Biochemist: What surface does this antibody Fv cover on its target, a DUF6968 domain-containing protein from Pseudonocardiaceae?

The target sequence is MDEHFPTEVVASRKLVGPNGPITVSIGRPRPFDETDPEGDHHCPVRIEGLEEDPVDLSVAGVDSLQALILALGAIGDRVGSARQDLSFLGRPELGLLASQRVSPESTVLSVRMSTA

The starting design is VH: QVQLVQSGAEVQKPGASVKVSCKASGYTFTTSYINWVRQATGQGLEWMGWMNPNRGKAGYAQKFQGRVTLTRNTSISTAYMELTSLRSEDTAVYYCATVDRSNPLYYYYLAYWGQGTLVTVSS VL: DIQLTQSPSSLSASVGDSVTITCRASQGYRDYFAWYQQRPGKVPEVLIYAASTLQSGVPSRFSGSGSGTDFTLTISSLQPEDVATYYCQKRDGLIYTFGQGTRLEIK

Folding the sequences together gives this model.
Amino acid sequence: MDEHFPTEVVASRKLVGPNGPITVSIGRPRPFDETDPEGDHHCPVRIEGLEEDPVDLSVAGVDSLQALILALGAIGDRVGSARQDLSFLGRPELGLLASQRVSPESTVLSVRMSTA
Amino acid sequence: QVQLVQSGAEVQKPGASVKVSCKASGYTFTTSYINWVRQATGQGLEWMGWMNPNRGKAGYAQKFQGRVTLTRNTSISTAYMELTSLRSEDTAVYYCATVDRSNPLYYYYLAYWGQGTLVTVSS
Amino acid sequence: DIQLTQSPSSLSASVGDSVTITCRASQGYRDYFAWYQQRPGKVPEVLIYAASTLQSGVPSRFSGSGSGTDFTLTISSLQPEDVATYYCQKRDGLIYTFGQGTRLEIK
Repeated sequence: MDEHFPTEVVASRKLVGPNGPITVSIGRPRPFDETDPEGDHHCPVRIEGLEEDPVDLSVAGVDSLQALILALGAIGDRVGSARQDLSFLGRPELGLLASQRVSPESTVLSVRMSTA
Repeated sequence: QVQLVQSGAEVQKPGASVKVSCKASGYTFTTSYINWVRQATGQGLEWMGWMNPNRGKAGYAQKFQGRVTLTRNTSISTAYMELTSLRSEDTAVYYCATVDRSNPLYYYYLAYWGQGTLVTVSS
Repeated sequence: DIQLTQSPSSLSASVGDSVTITCRASQGYRDYFAWYQQRPGKVPEVLIYAASTLQSGVPSRFSGSGSGTDFTLTISSLQPEDVATYYCQKRDGLIYTFGQGTRLEIK
């Protein structure tokens, strides 16, 4: 079974970019080894419209929660690295996480978003 | 600073077994899977398997299924690779390697490598 | 079941040249792909992962790209320290697959 973009989308966001709409999608985390549901998990991510080809990532974590959180970080990092003028609901704040390494085993994830 | 330090070179006869150790430091041993990769002299890299130090479960490349056992001792932060029924073509440098957990895409590549352990199987 | 085939198997080029090494996967997506450099007598070191992401500290003369199942490492303006064997690598879940390697020599 291919670990690429799944049919079950858990969450998505549409952004507006200079070359048209961009869609980020995140799928349900699942264990890498179906026979060991307490092992590491992967969380599929797809970003369409950002690059010429779709971006497909499978982001790992020690459990489903970490895989999901790190997948959100990977989305934000990939979108940010493209350095395009993007907007969400007409605003430049995209509401995506950004990651920053602080040690070999730790990362800070941050987001700035409107609470209104 | 992540460091993987492996046991010294081994010389073995055909049909014997070898067990290579890999001591980890500079990170929490139980959070990152340990991988084993070998390289025969003048040849390419060959992945052998992964081992989850937290749970002790391992997975193996099909070529090595049945001959390789990957284990660990968490109290001393050490992983082990045991290869049995040795043949001359098993002569290679054996590496342990692990990921960089500060990278959200940490499983995409092997960031930290041990220095390698030469195993020579005399024919 | 994934196989990686690198080409060429070896090449020789001059300082300042630009070279391209190609890796073909039997299946899969470009974003699960990495390039390693192994200098003589040293352990492998990652240069590029997720097809085109440059590892921290790696010179910008290294670049990666991919389309479909074809993945490319480009080294522009070769330097003497680039003498090495280069490996492509692809992950599939927890499984890593390496290409057979490309040995680069500087004339």

Structural biologist: It covers a strand running from L57 to G61, an acidic loop from F32 to D40, part of a helix, and the stretch from R101 to E105. Numbering is sequential along each chain. H: and L: mark the binder's heavy and light chains, and unprefixed residues are the target's. Every structure here, and every gain, loss or tie, is computed rather than measured.

Biochemist: L:R91, in CDR-L3, forms a salt bridge with E3 and a hydrogen bond to the S58 backbone. Does L:R91→A retain, exceed or fall short of the starting design's binding?

Structural biologist: It is predicted to fall short. Alanine makes no lasting contact, and losing both polar links probably accounts for the drop.

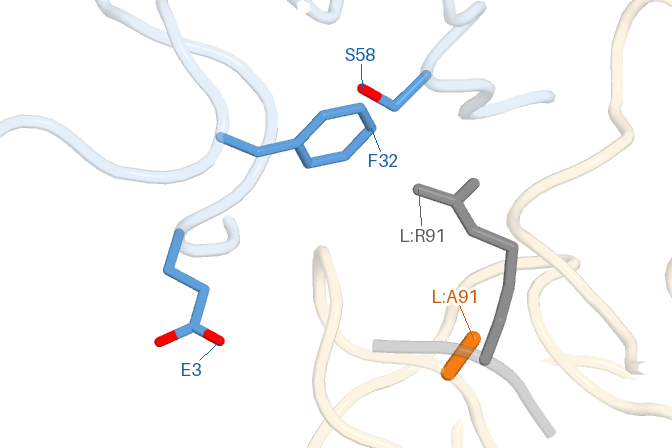
L:R91→A near target E3, F32 and S58, with the old side chain gray, the new one orange and the target's residues blue. Here and below, any dashes link polar atoms that lie close in one sampled model; only those that persist from model to model count as bonds in the text.

Biochemist: Next door, L:D92 sits near the like-charged E3. Is L:D92→N worth it?

Structural biologist: Not for binding; no change is expected. Asparagine removes the charge and only grazes E3, so the repulsion apparently costs little.

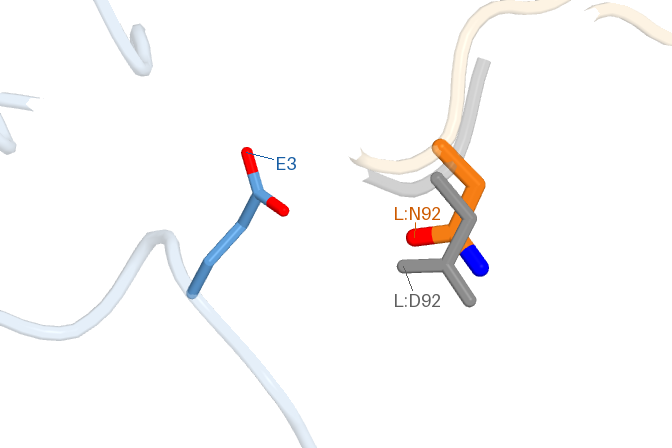
L:D92→N beside target E3.

Biochemist: H:D100, in CDR-H3, forms a salt bridge with target R101. Will the target be bound less tightly after H:D100→P?

Structural biologist: Yes, less tightly, by prediction. Proline holds no contact, the pose shifts, and H:T28 loses its hydrogen bonds to E105. The missing charge or a more constrained backbone could be responsible.

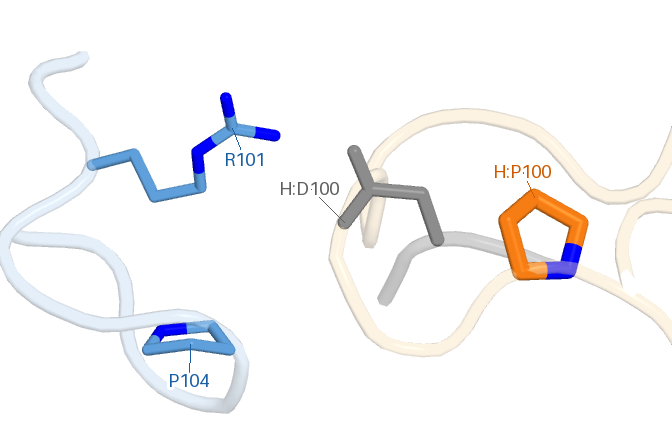
H:D100→P with target R101 and P104.

Biochemist: H:N103, in the same loop, just brushes target R101 and T107. Is H:N103→D an improvement?

Structural biologist: No, it's modelled as on par. Aspartate gains a salt bridge with target R101, but H:V2 and H:R101 lose contacts with target P104, which may offset it.

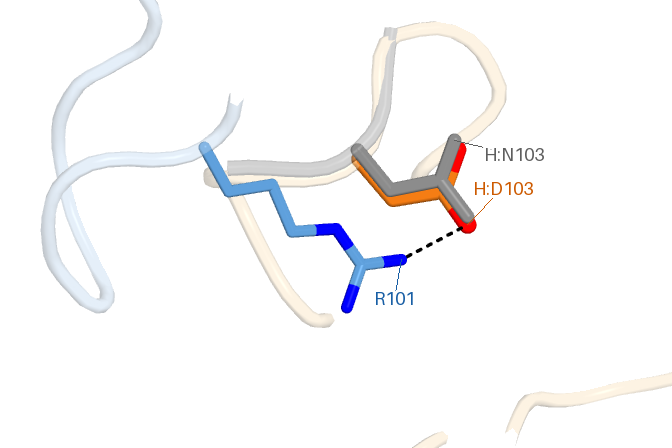
H:N103→D beside target R101.

Biochemist: L:Y32, in CDR-L1, rests against H4, L57 and S58, hydrogen bonding to H4 and the S58 backbone. Does L:Y32→S leave binding intact?

Structural biologist: Yes, predicted binding is essentially untouched. Serine keeps none of those contacts, so the ring seems dispensable, though a new bridge from H:R101 to D40 may compensate.

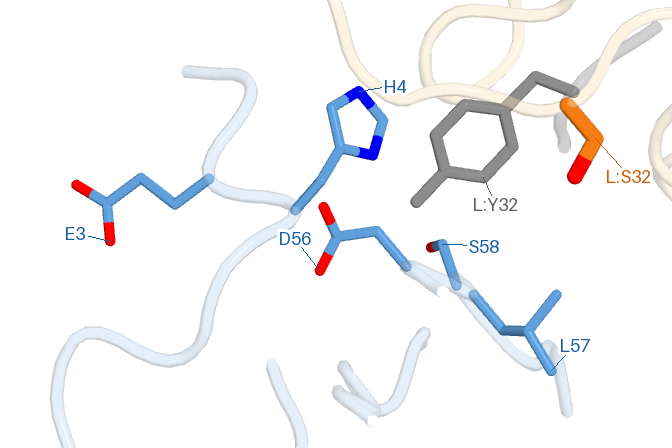
L:Y32→S with target H4, L57 and S58.

Biochemist: L:R30, also in CDR-L1, pairs with E51 and hydrogen bonds to the D53 backbone, but lies near positive R78. How should L:R30→D rank against the running best, still the starting design?

Structural biologist: Below it in predicted binding. Aspartate gives up both links and lies against D56. A negative charge probably suits this acidic stretch poorly.

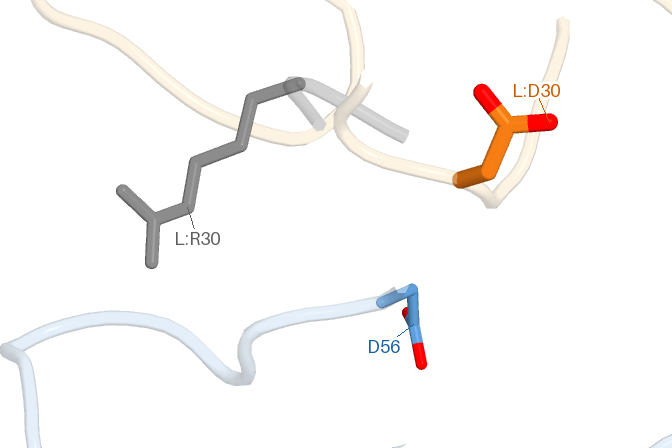
L:R30→D beside target D56, with the old binder overlaid on the new pose.

Biochemist: L:Y49 is a framework residue with no stable target contact. Does L:Y49→K retain, exceed or fall short of the running best's binding?

Structural biologist: It is predicted to exceed it, so this mutant becomes the running best. Lysine has no stable contact either, but the pose shifts. H:R101 bridges to D40, H:S102 hydrogen bonds through its backbone to target R101, and H:K57 loses its bridge with D33. The benefit looks indirect, and the contacts don't establish its cause.

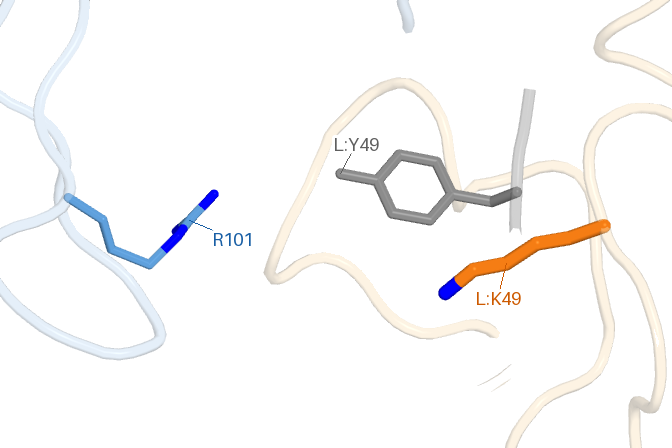
L:Y49→K with target R101.

Biochemist: In that new pose, L:Y29 in CDR-L1 has no lasting contact. Is adding L:Y29→F worthwhile?

Structural biologist: Not for binding, which is expected to stay the same. Phenylalanine settles against D2, but neither that contact nor the lost hydroxyl seems to matter much.

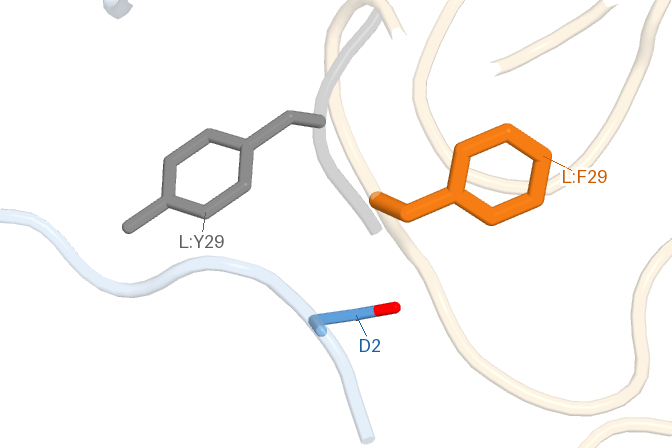
L:Y29→F near target D2, with the old binder overlaid on the new pose.

Biochemist: H:L105, in CDR-H3, lies against L57. Will the target be held less tightly after H:L105→R?

Structural biologist: Yes, far less tightly, the prediction says. Arginine loses the leucine-to-leucine packing and ends up near R78. Trading a hydrophobic contact for charge repulsion is the likely cause.

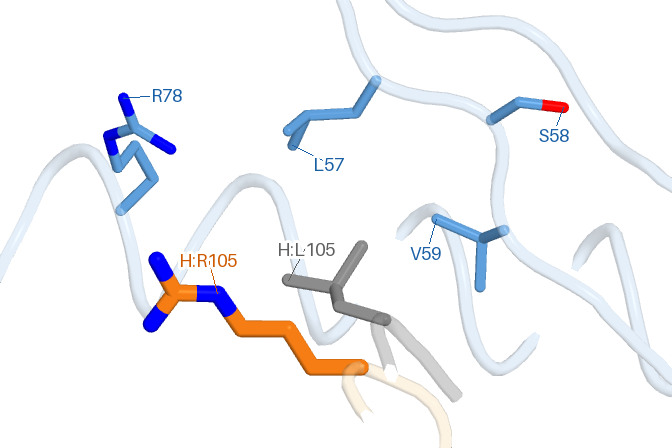
H:L105→R with target L57, S58, V59 and R78.

Biochemist: H:R101, in the same loop, now has that salt bridge with D40. Does H:R101→I improve on the running best?

Structural biologist: No, it's a large predicted step backward. The mutant has no reliable pose, so I can't describe its contacts. Isoleucine cannot pair with a carboxylate, which suggests the bridge is an important anchor.

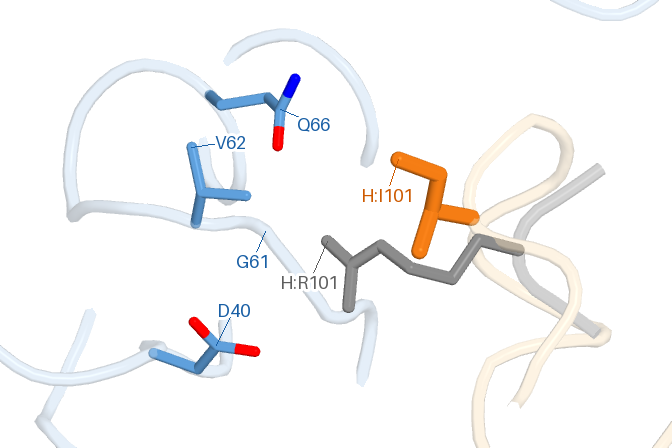
H:R101→I with target D40, G61, V62 and Q66.

Biochemist: H:T31, in CDR-H1, only grazes D40. Does H:T31→D leave binding intact?

Structural biologist: No, it is predicted to impair binding. Aspartate finds no steady partner, and H:Y107 loses its packing on F32, although the light chain gains salt bridges. An acid may be unwelcome so near D40.

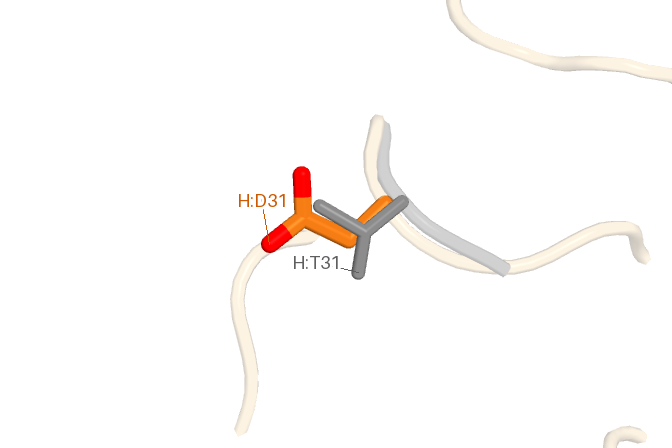
H:T31→D, with the old binder overlaid on the new pose and no target residue close enough to draw.

Biochemist: H:S102, in CDR-H3, has that backbone hydrogen bond to target R101. Where should H:S102→K rank?

Structural biologist: Below the running best, as computed. Lysine keeps the bond and reaches target P104, but H:P104 loses contact with V59. A long, positive side chain near target R101 may unsettle the loop.

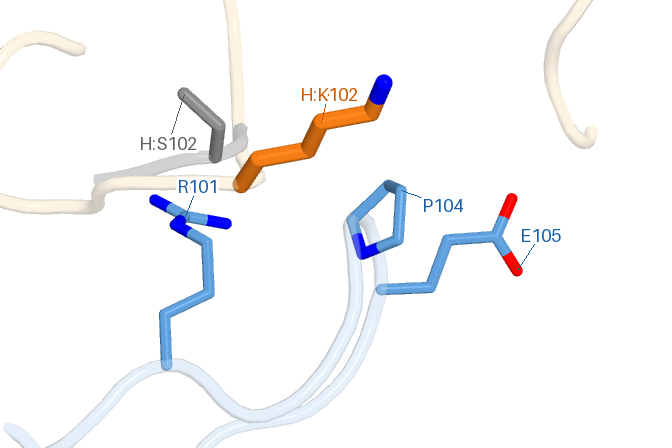
H:S102→K with target R101, P104 and E105.

Biochemist: Back to H:T31 and its slight contact with D40. Does H:T31→S retain, exceed or fall short of the running best's binding?

Structural biologist: It is expected to retain it. Serine just brushes V62 and E105. Threonine's methyl group seems unnecessary, which fits the idea that aspartate's trouble is its charge.

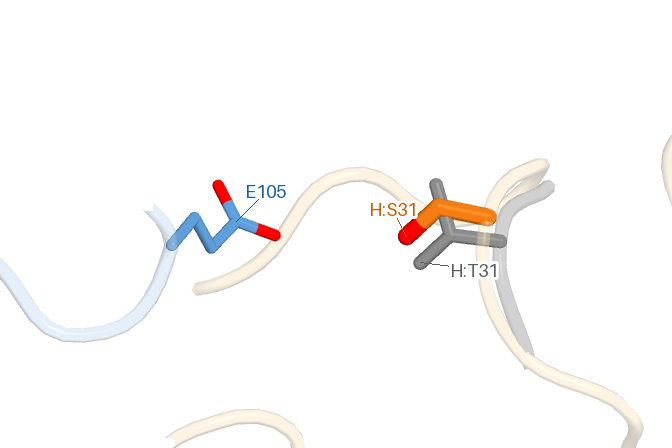
H:T31→S near target E105.

Biochemist: H:P104, in CDR-H3, nestles against V59 and L70. Is H:P104→F worth making?

Structural biologist: Probably not; binding is predicted to fall. Phenylalanine reaches L70, G73, A74, D77 and S99, but leaves V59, and the pose shifts. Proline's compact ring may fit better or hold the loop in shape.

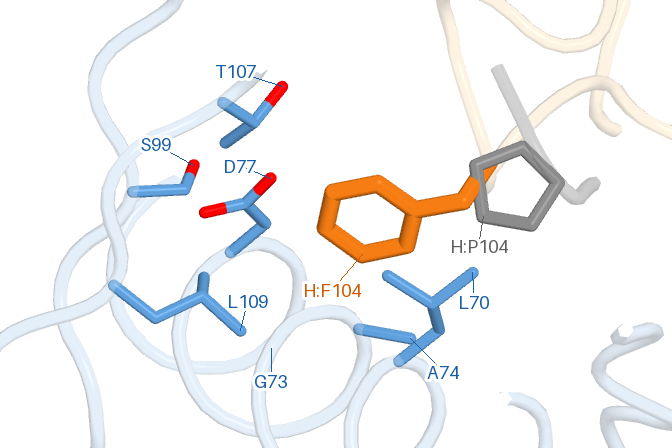
H:P104→F with target L70, G73, A74, D77 and S99.

Biochemist: H:Y108, also in CDR-H3, lies against F32 and S58 and hydrogen bonds to both the side chain and backbone of S58. Will binding be less tight after H:Y108→R?

Structural biologist: No, it is predicted to be tighter, and this mutant becomes the running best. Arginine only skims S58, and H:K57 loses a hydrogen bond to the T35 backbone, so the contacts don't explain the gain. Added positive charge may suit this acidic target, but that is conjecture.

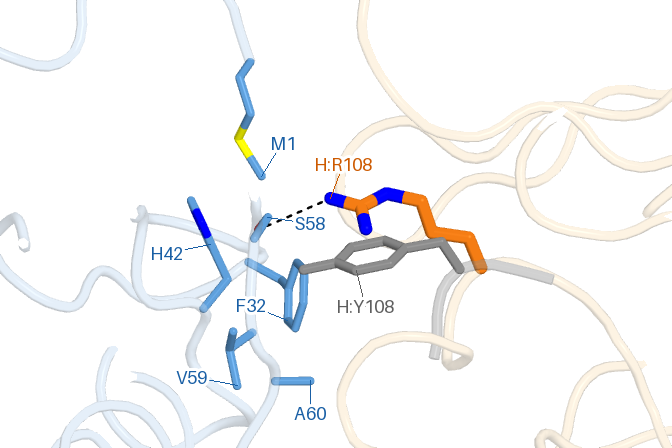
H:Y108→R with target F32, H42, S58, V59 and A60.

Biochemist: Which design comes out best overall?

Structural biologist: The one carrying L:Y49→K and H:Y108→R. It is predicted to bind better than the start, with moderate confidence in its interface.

Its sequence is VH: QVQLVQSGAEVQKPGASVKVSCKASGYTFTTSYINWVRQATGQGLEWMGWMNPNRGKAGYAQKFQGRVTLTRNTSISTAYMELTSLRSEDTAVYYCATVDRSNPLYYRYLAYWGQGTLVTVSS VL: DIQLTQSPSSLSASVGDSVTITCRASQGYRDYFAWYQQRPGKVPEVLIKAASTLQSGVPSRFSGSGSGTDFTLTISSLQPEDVATYYCQKRDGLIYTFGQGTRLEIK

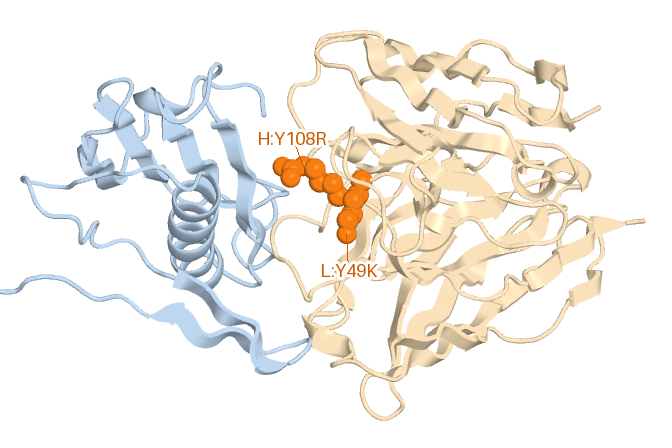
The final complex, with the target pale blue, the binder pale orange and the side chains that differ from the start as orange spheres.

Biochemist: So what does this target want from a binder?

Structural biologist: The predictions favor an interface carried mainly by CDR-H3, with arginine at H:101 to pair with D40, a hydrophobic leucine at H:105 against L57, proline at H:104 against V59 and L70, and a small serine at H:102 beside target R101. In the final model, H:Y107 also covers F32 and the strand, H:Y33 and H:R55 engage the acidic loop, and H:T28 hydrogen bonds to E105, though no substitution tests these.

They also favor lysine at L:49 and arginine at H:108, for reasons the contacts leave open, and, judging from the starting pose, keeping H:D100, L:R30 and L:R91. They disfavor aspartate at H:31 or L:30, a bulky ring at H:104, and positive side chains at H:102 or H:105, near the target's own arginines. Where a charge sits seems to matter greatly, and extra contacts alone are no promise of better predicted binding.